# Nanobody design against a Blastopirellula BON domain-containing protein

Target sequence: MSAADRCLELANRVRHALELLGYPDLNHISCEASSTDEITLRGSTNSLYLRQAAHAVAQHVPGVQKVRNRIVVLDSAQPAV

Starting nanobody, numbered sequentially along the chain: QVQLQESGGGLVQAGGSLRLSCAASGTNFRIIPTGWYRQAPGKERELVAGILSNGLTHYADSVKGRFTISRDNAKNTVYLQMNSLKPEDTAVYYCAVLAAGRGPPGGLYLYWGQGTQVTVSS

Here is the predicted structure of the unmutated complex.
Amino acid sequence: MSAADRCLELANRVRHALELLGYPDLNHISCEASSTDEITLRGSTNSLYLRQAAHAVAQHVPGVQKVRNRIVVLDSAQPAV
Amino acid sequence: QVQLQESGGGLVQAGGSLRLSCAASGTNFRIIPTGWYRQAPGKERELVAGILSNGLTHYADSVKGRFTISRDNAKNTVYLQMNSLKPEDTAVYYCAVLAAGRGPPGGLYLYWGQGTQVTVSS
């Protein structure tokens, strides 16, 4: 199995694990393997919870050693100015 | 092996309250995301509430302000406090965790309890 094939397989397993949670807003989050053991998450969400949930799930997938979380949280910070 | 046991369901009048419990063995709620799901007759199972190891919580829009998820790490137990119950909340409620299974390496599985029935009468 080539390194490219291992990367694709790892990313597919992470994507499947995210789908298992059943959070509709996570369906828009992309995951890509940047190496045979590193996953990068991208996209946007309005929820810090969902960003952190996606990170935790990816980190628990066997074979993932590092998660780069590039998900942007759009409305997580609503403090008084 | 992961095992989950829900309890606390029952029959209650609209406007009433129930507290569901989910006791776990074979996993630690502090490490793995956990949540409550429900399934009404003839409908798909839906997420109700989730809680992360760091304490962040999430709620479905239909239950926001009425339900509260929490956990007791000493008892390895997750709770769902359900207030202001409506007939639309009638369902079997399941707790679930995501964990690696005994199958081929590289997979996560969503493990469920057997469920507890909540019935809200008008």
């Amino acid at each position: 199995m080539s390194a490219a094939d291992r990367c694709l397989e790892l990313a597919n397993r992470v994507r499947h694990a995210l789908e298992l949670l059943g959070y509709p807003d996570l369906n828009h989050i992309s995951c890509e393997a940047s190496s045979t053991d590193e996953i990068t998450l991208r996209g946007s969400t309005n929820s810090l919870y969902l960003r952190q949930a996606a990170h935790a799930v990816a980190q628990h997938v066997p074979g993932v050693q590092k998660v780069r979380n590039r998900i942007v949280v759009l409305d997580s910070a609503q403090p008084a100015v | 092996q992961v095992q989950l046991q829900e309890s606390g369901g029952g029959l209650v009048q609209a406007g009433g309250s129930l507290r569901l419990s989910c006791a776990a063995s074979g996993t630690n709620f502090r490490i793995i995301p956990t949540g409550w799901y429900r399934q009404a007759p003839g409908k798909e199972r839906e997420l109700v509430a989730g809680i992360l190891s760091n304490g962040l919580t999430h709620y479905a829009d239909s239950v926001k302000g009425r339900f509260t998820i929490s956990r007791d790490n000493a008892k390895n137990t997750v709770y769902l406090q359900m207030n202001s119950l409506k007939p639309e909340d009638t369902a079997v409620y399941y707790c679930a965790v995501l964990a690696a299974g005994r199958g081929p390496p590289g997979g996560l599985y969503l493990y469920w309890g057997q469920g507890t029935q909540v019935t809200v009468s008008s």

All structures and outcomes here are computed predictions, and none has been confirmed by experiment.

## Round 1: I to A at position 32, L to K at 98, L to F at 110

Applied to the starting binder, these substitutions are predicted to be highly detrimental to binding. Originally, I32 rests on target H60, L98 on target L20, L21 and V57, and L110 on target L20. The variant cannot be placed reliably, so its contacts are unknown. Burying a lysine charge in that hydrophobic patch is one plausible cost.

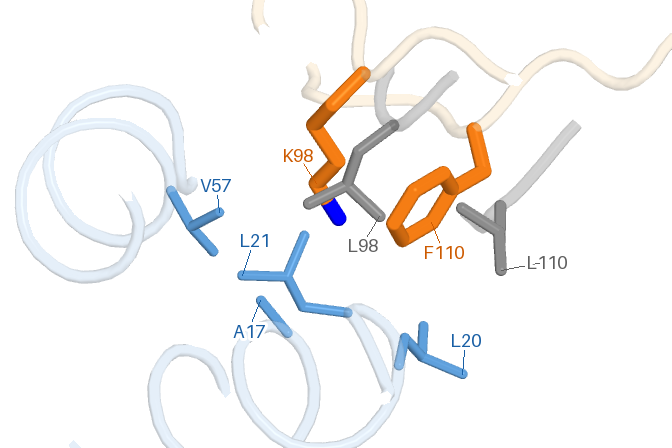
L to K at position 98 and L to F at 110 near target L20, L21 and V57, with old side chains gray, new ones orange and target residues blue. These views use one predicted model apiece and draw its polar contacts as dashes; only those that persist from model to model count as bonds in the text.

## Round 2: H to D at position 58, L to I at 108, L to K at 110

Given these substitutions, the model expects improved binding, and the variant becomes the template. In CDR3, K110 replaces packing on target L20 with a hydrogen bond to its backbone, while I108 keeps target A17, H60 and V61 but releases V57. In CDR2, D58 keeps target Y49 and leaves Y23.

Elsewhere, binder I32 gains target A56 and V57, while binder Y37 and G106 lose hydrogen bonds. No single substitution can take the credit.

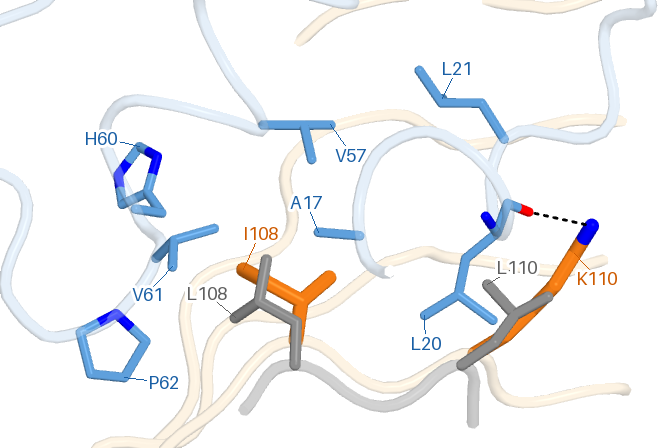
L to I at position 108 and L to K at 110, with target A17, L20, H60 and V61.

## Round 3: G to L at position 50, L to A at 56, L to F at 98

This variant is predicted to lose much of the template's affinity. Binder L50 reaches target Y23, and F98 touches target L20 and L21 as leucine did. Alanine at binder position 56, however, keeps only target Y49, giving up L48 and Q52. That lost coverage may explain part of the drop.

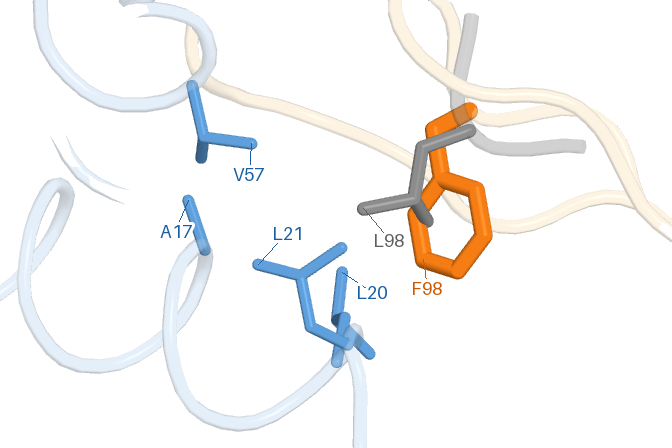
L to F at position 98, with target A17, L20, L21 and V57.

## Round 4: P to A at position 33

Applied to the template, this substitution is predicted to benefit binding, and it is carried forward. The CDR1 proline only grazes target L21 and Y49, and alanine makes no stable contact. Contacts do not explain the gain, though removing the proline ring may let the loop settle more comfortably.

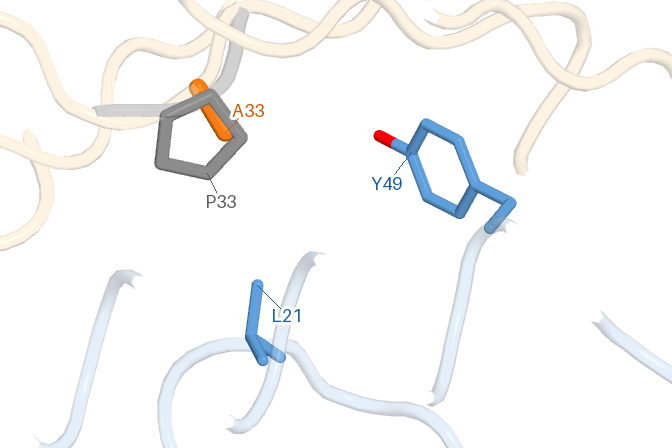
P to A at position 33, near target L21 and Y49.

## Round 5: D to H at position 58, I to L at 108, K to T at 110

With these substitutions, the model expects greatly diminished binding. Binder H58 still meets target Y49, but L108 trades target A17 and V61 for V57. T110, probably too short to reach, loses the hydrogen bond to target L20. CDR1 also loosens, with I32 leaving target A56 and V57.

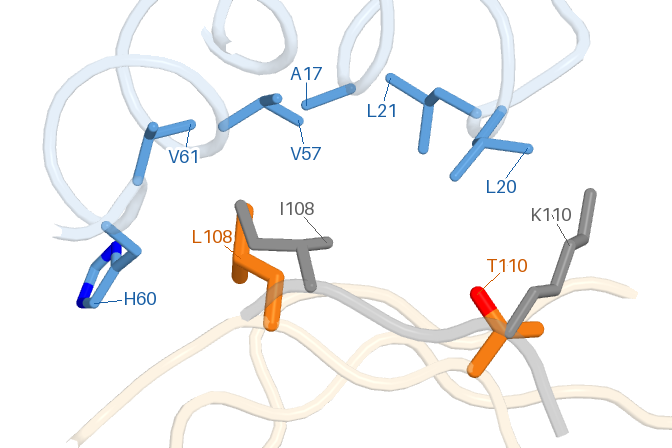
I to L at position 108 and K to T at 110, with target A17, L20, V57 and V61.

## Round 6: R to I at position 30, A to L at 100, G to D at 101

The variant is predicted to gain affinity and becomes the template. Binder L100 packs against target P62, whereas alanine lay against H60. I30 gives up arginine's hydrogen bond and packing with target H60, and position 101 has no lasting contact before or after. Leucine against the nonpolar proline ring is a plausible contributor, but is not isolated here.

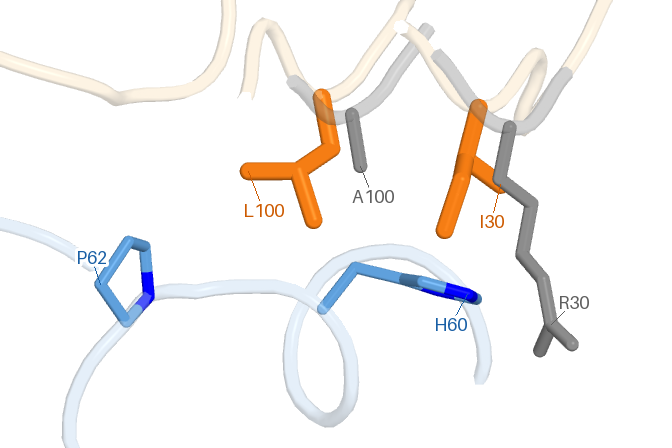
A to L at position 100 and R to I at 30, with target H60 and P62.

## Round 7: N to L at position 54, L to I at 56, D to W at 58

These substitutions are predicted to be strongly detrimental to binding. Binder I56 holds target Y49 and Q52 but loses L48, perhaps because it branches closer to the backbone. W58 adds bulk without new partners, and L54 loses a faint touch on target Q52. Binder K110 gains a hydrogen bond to target L21, but the one from binder I51's backbone to target Y49 disappears.

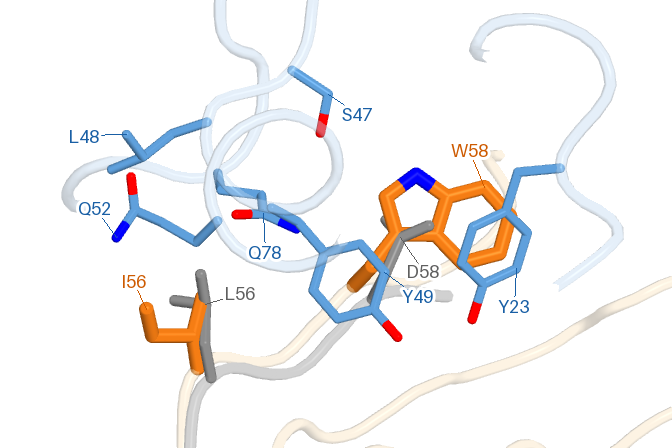
L to I at position 56 and D to W at 58, with target Y23, L48, Y49 and Q52.

## Round 8: L to F at position 56, G to S at 107, K to M at 110

Here the model expects diminished binding. Binder F56 keeps target L48 and Q52 but leaves Y49, which also loses its bond to binder I51. Methionine has no amine to replace K110's hydrogen bond and only brushes target L20 and L21. S107, like glycine, skims target P62.

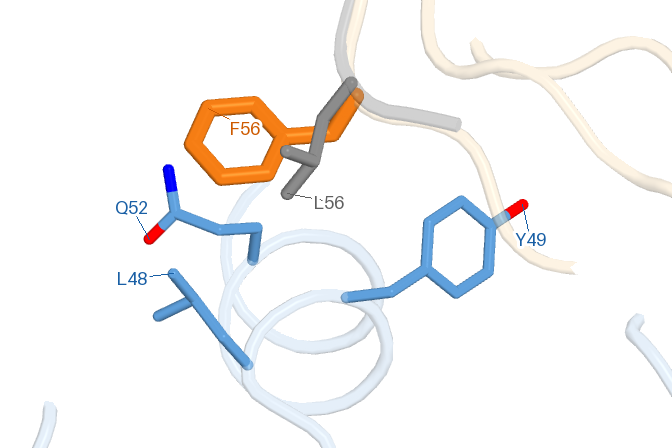
L to F at position 56, with target L48, Y49 and Q52.

## Round 9: I to F at position 32, L to G at 56, G to A at 107

A large loss of affinity is predicted. Binder F32 retains target A56, V57 and H60, and A107 stays peripheral. Glycine at position 56 removes the side chain covering target L48, Y49 and Q52, the likeliest cause. Binder I51 also loses its hydrogen bond, and I108 leaves target A17.

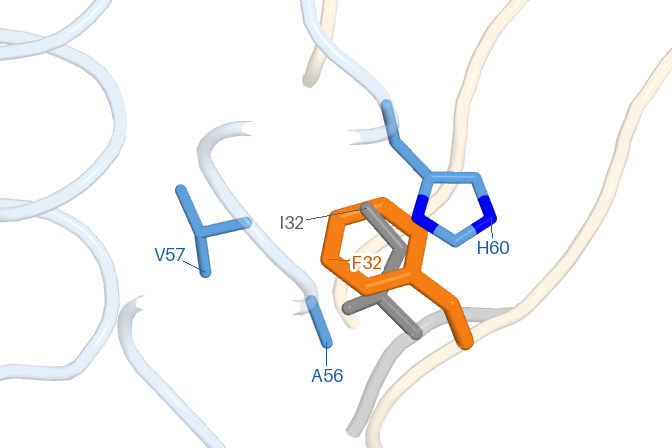
I to F at position 32, with target A56, V57 and H60.

## Round 10: L to V at position 100

On its own, this substitution is predicted to be detrimental to binding. Valine lies against target H60 instead of P62, as alanine did, suggesting that leucine's length is needed to reach the proline. Binder I51's bond to target Y49 and I108's contact with target A17 also go.

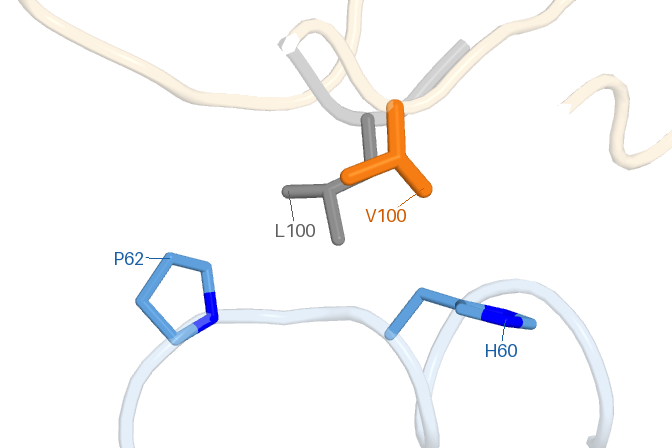
L to V at position 100, with target H60 and P62.

## Round 11: N to S at position 54, D to S at 58, L to D at 100

Given these substitutions, the model expects far weaker binding, in a different pose. Binder D100 leaves target P62 and forms a salt bridge with R13, but sits near the like-charged E9. Binder S54 moves onto target H60, and S58 leaves Y49. The new contacts apparently cannot replace the original arrangement.

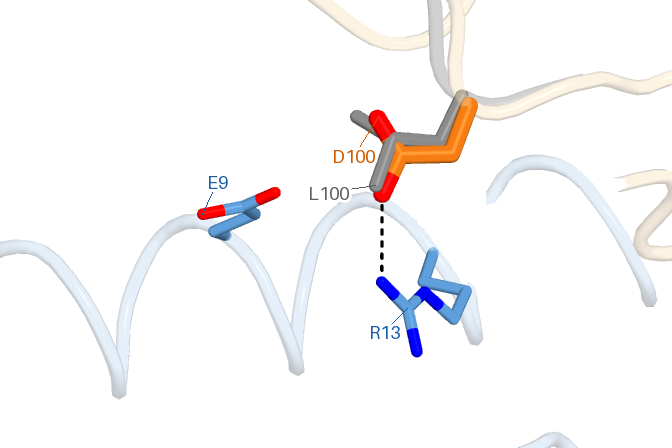
L to D at position 100 near target E9 and R13, with the old binder laid onto the new pose.

## Round 12: I to F at position 51, L to E at 52, N to Y at 54

This variant is predicted to lose substantial affinity, and its pose shifts. Binder F51 loses the backbone hydrogen bond to target Y49, while Y54 gains packing on target Q52 and A56. E52 keeps leucine's neighbours, target Y49, Q52 and A53, but partly burying a carboxylate there is probably costly.

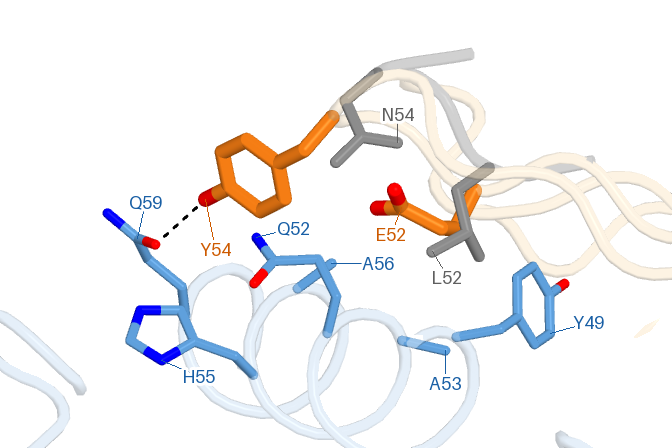
L to E at position 52 and N to Y at 54, with target Y49, Q52, A53 and A56.

## Round 13: D to H at position 58

Applied alone, this reversion is predicted to harm binding. Both residues pack on target Y49, but with histidine, binder I51 loses its hydrogen bond to that tyrosine, even as K110 gains one to target L21's backbone. Aspartate may seat CDR2 better, which suggests it contributes to the gain in round 2.

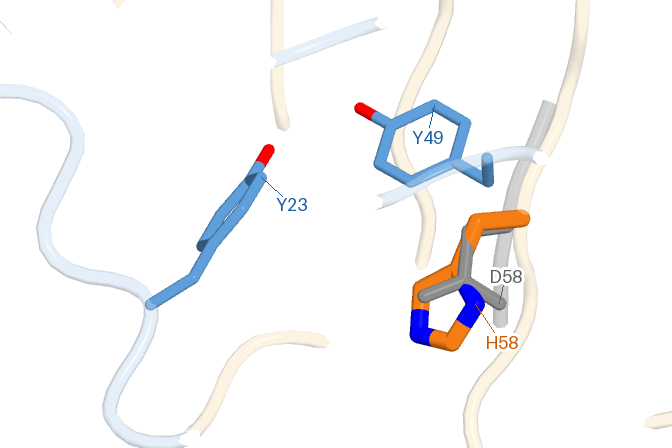
D to H at position 58, with target Y23 and Y49.

## Round 14: G to I at position 50, L to F at 52, D to G at 58

The model expects sharply diminished binding. Binder F52 trades target Q52 for L21, I50 makes only glancing contacts, and G58 nearly abandons target Y49. Binder S53 gains a hydrogen bond to target H60, but I51 loses its bond and L56 leaves target L48. The redistributed bulk seems to unsettle CDR2.

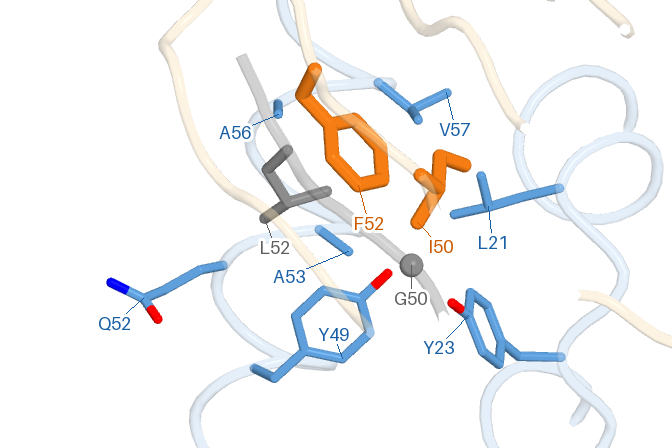
L to F at position 52 and G to I at 50, with target L21, Y23, Y49 and Q52.

## Round 15: L to D at position 98

This variant is predicted to fall far below the template in affinity. Leucine spans target L20, L21 and V57, whereas aspartate touches only L21. The likely penalty is twofold: lost hydrophobic packing, and a charge shielded from water without a partner.

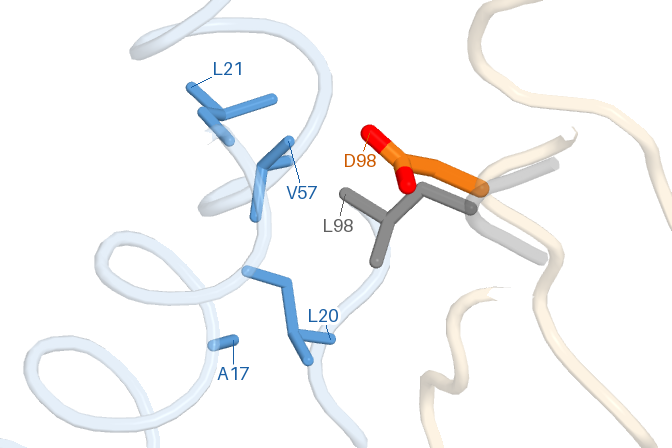
L to D at position 98, with target A17, L20, L21 and V57.

## Round 16: L to V at position 52, T to P at 57, G to I at 107

Together, these substitutions are predicted to be very detrimental to binding. Binder V52 keeps target Y49, Q52 and A53, while P57 and I107 contribute little or no contact. The pose shifts: binder Y37 gains a hydrogen bond to target Y23, but L47 leaves that residue and I51 loses its bond to target Y49. Proline may distort CDR2, though the cause is unresolved.

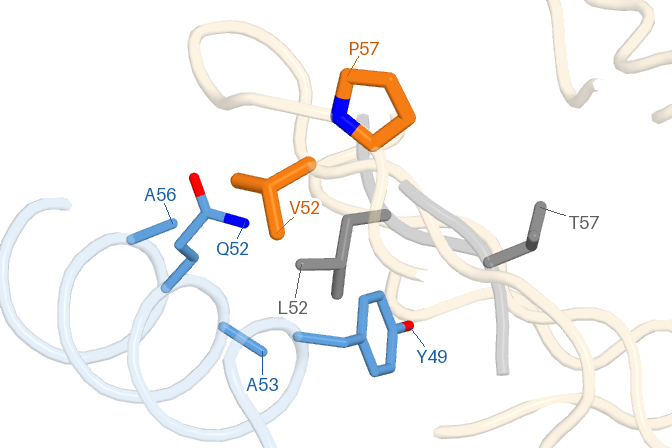
L to V at position 52 and T to P at 57, with target Y49, Q52, A53 and A56.

## The resulting design and what the target wants

The best design is the round 6 template, carrying the substitutions of rounds 2, 4 and 6. It is predicted to bind far better than the start, with a confidently modelled interface.

Final sequence: QVQLQESGGGLVQAGGSLRLSCAASGTNFIIIATGWYRQAPGKERELVAGILSNGLTDYADSVKGRFTISRDNAKNTVYLQMNSLKPEDTAVYYCAVLALDRGPPGGIYKYWGQGTQVTVSS

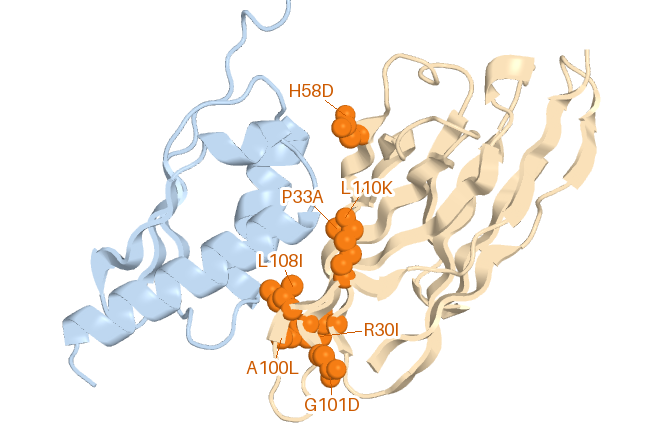
The whole final complex, with the target pale blue, the binder pale orange and side chains that differ from the start as orange spheres.

The predictions favor aliphatic side chains on this largely helical, hydrophobic face. In CDR3, binder L98 covers target L20, L21 and V57, L100 reaches P62, and I108 lies on A17, H60 and V61. Binder K110 supplies a long hydrogen-bond donor for the backbone of target L20. In CDR1, I32 covers target A56, V57 and H60, and alanine is preferred to proline beside it.

Around target Y49, the predictions favor binder leucines at 52 and 56, aspartate at 58, and a CDR2 shape that preserves I51's backbone hydrogen bond. Framework L47 packs on neighbouring target Y23.

The clearest things to avoid, each tested alone, are aspartate at binder position 98, the shorter valine at 100 and histidine at 58. Variants that replace L52 or L56, enlarge G50 or G107, or remove K110 also fare worse in the predictions, although those substitutions only appear in combinations.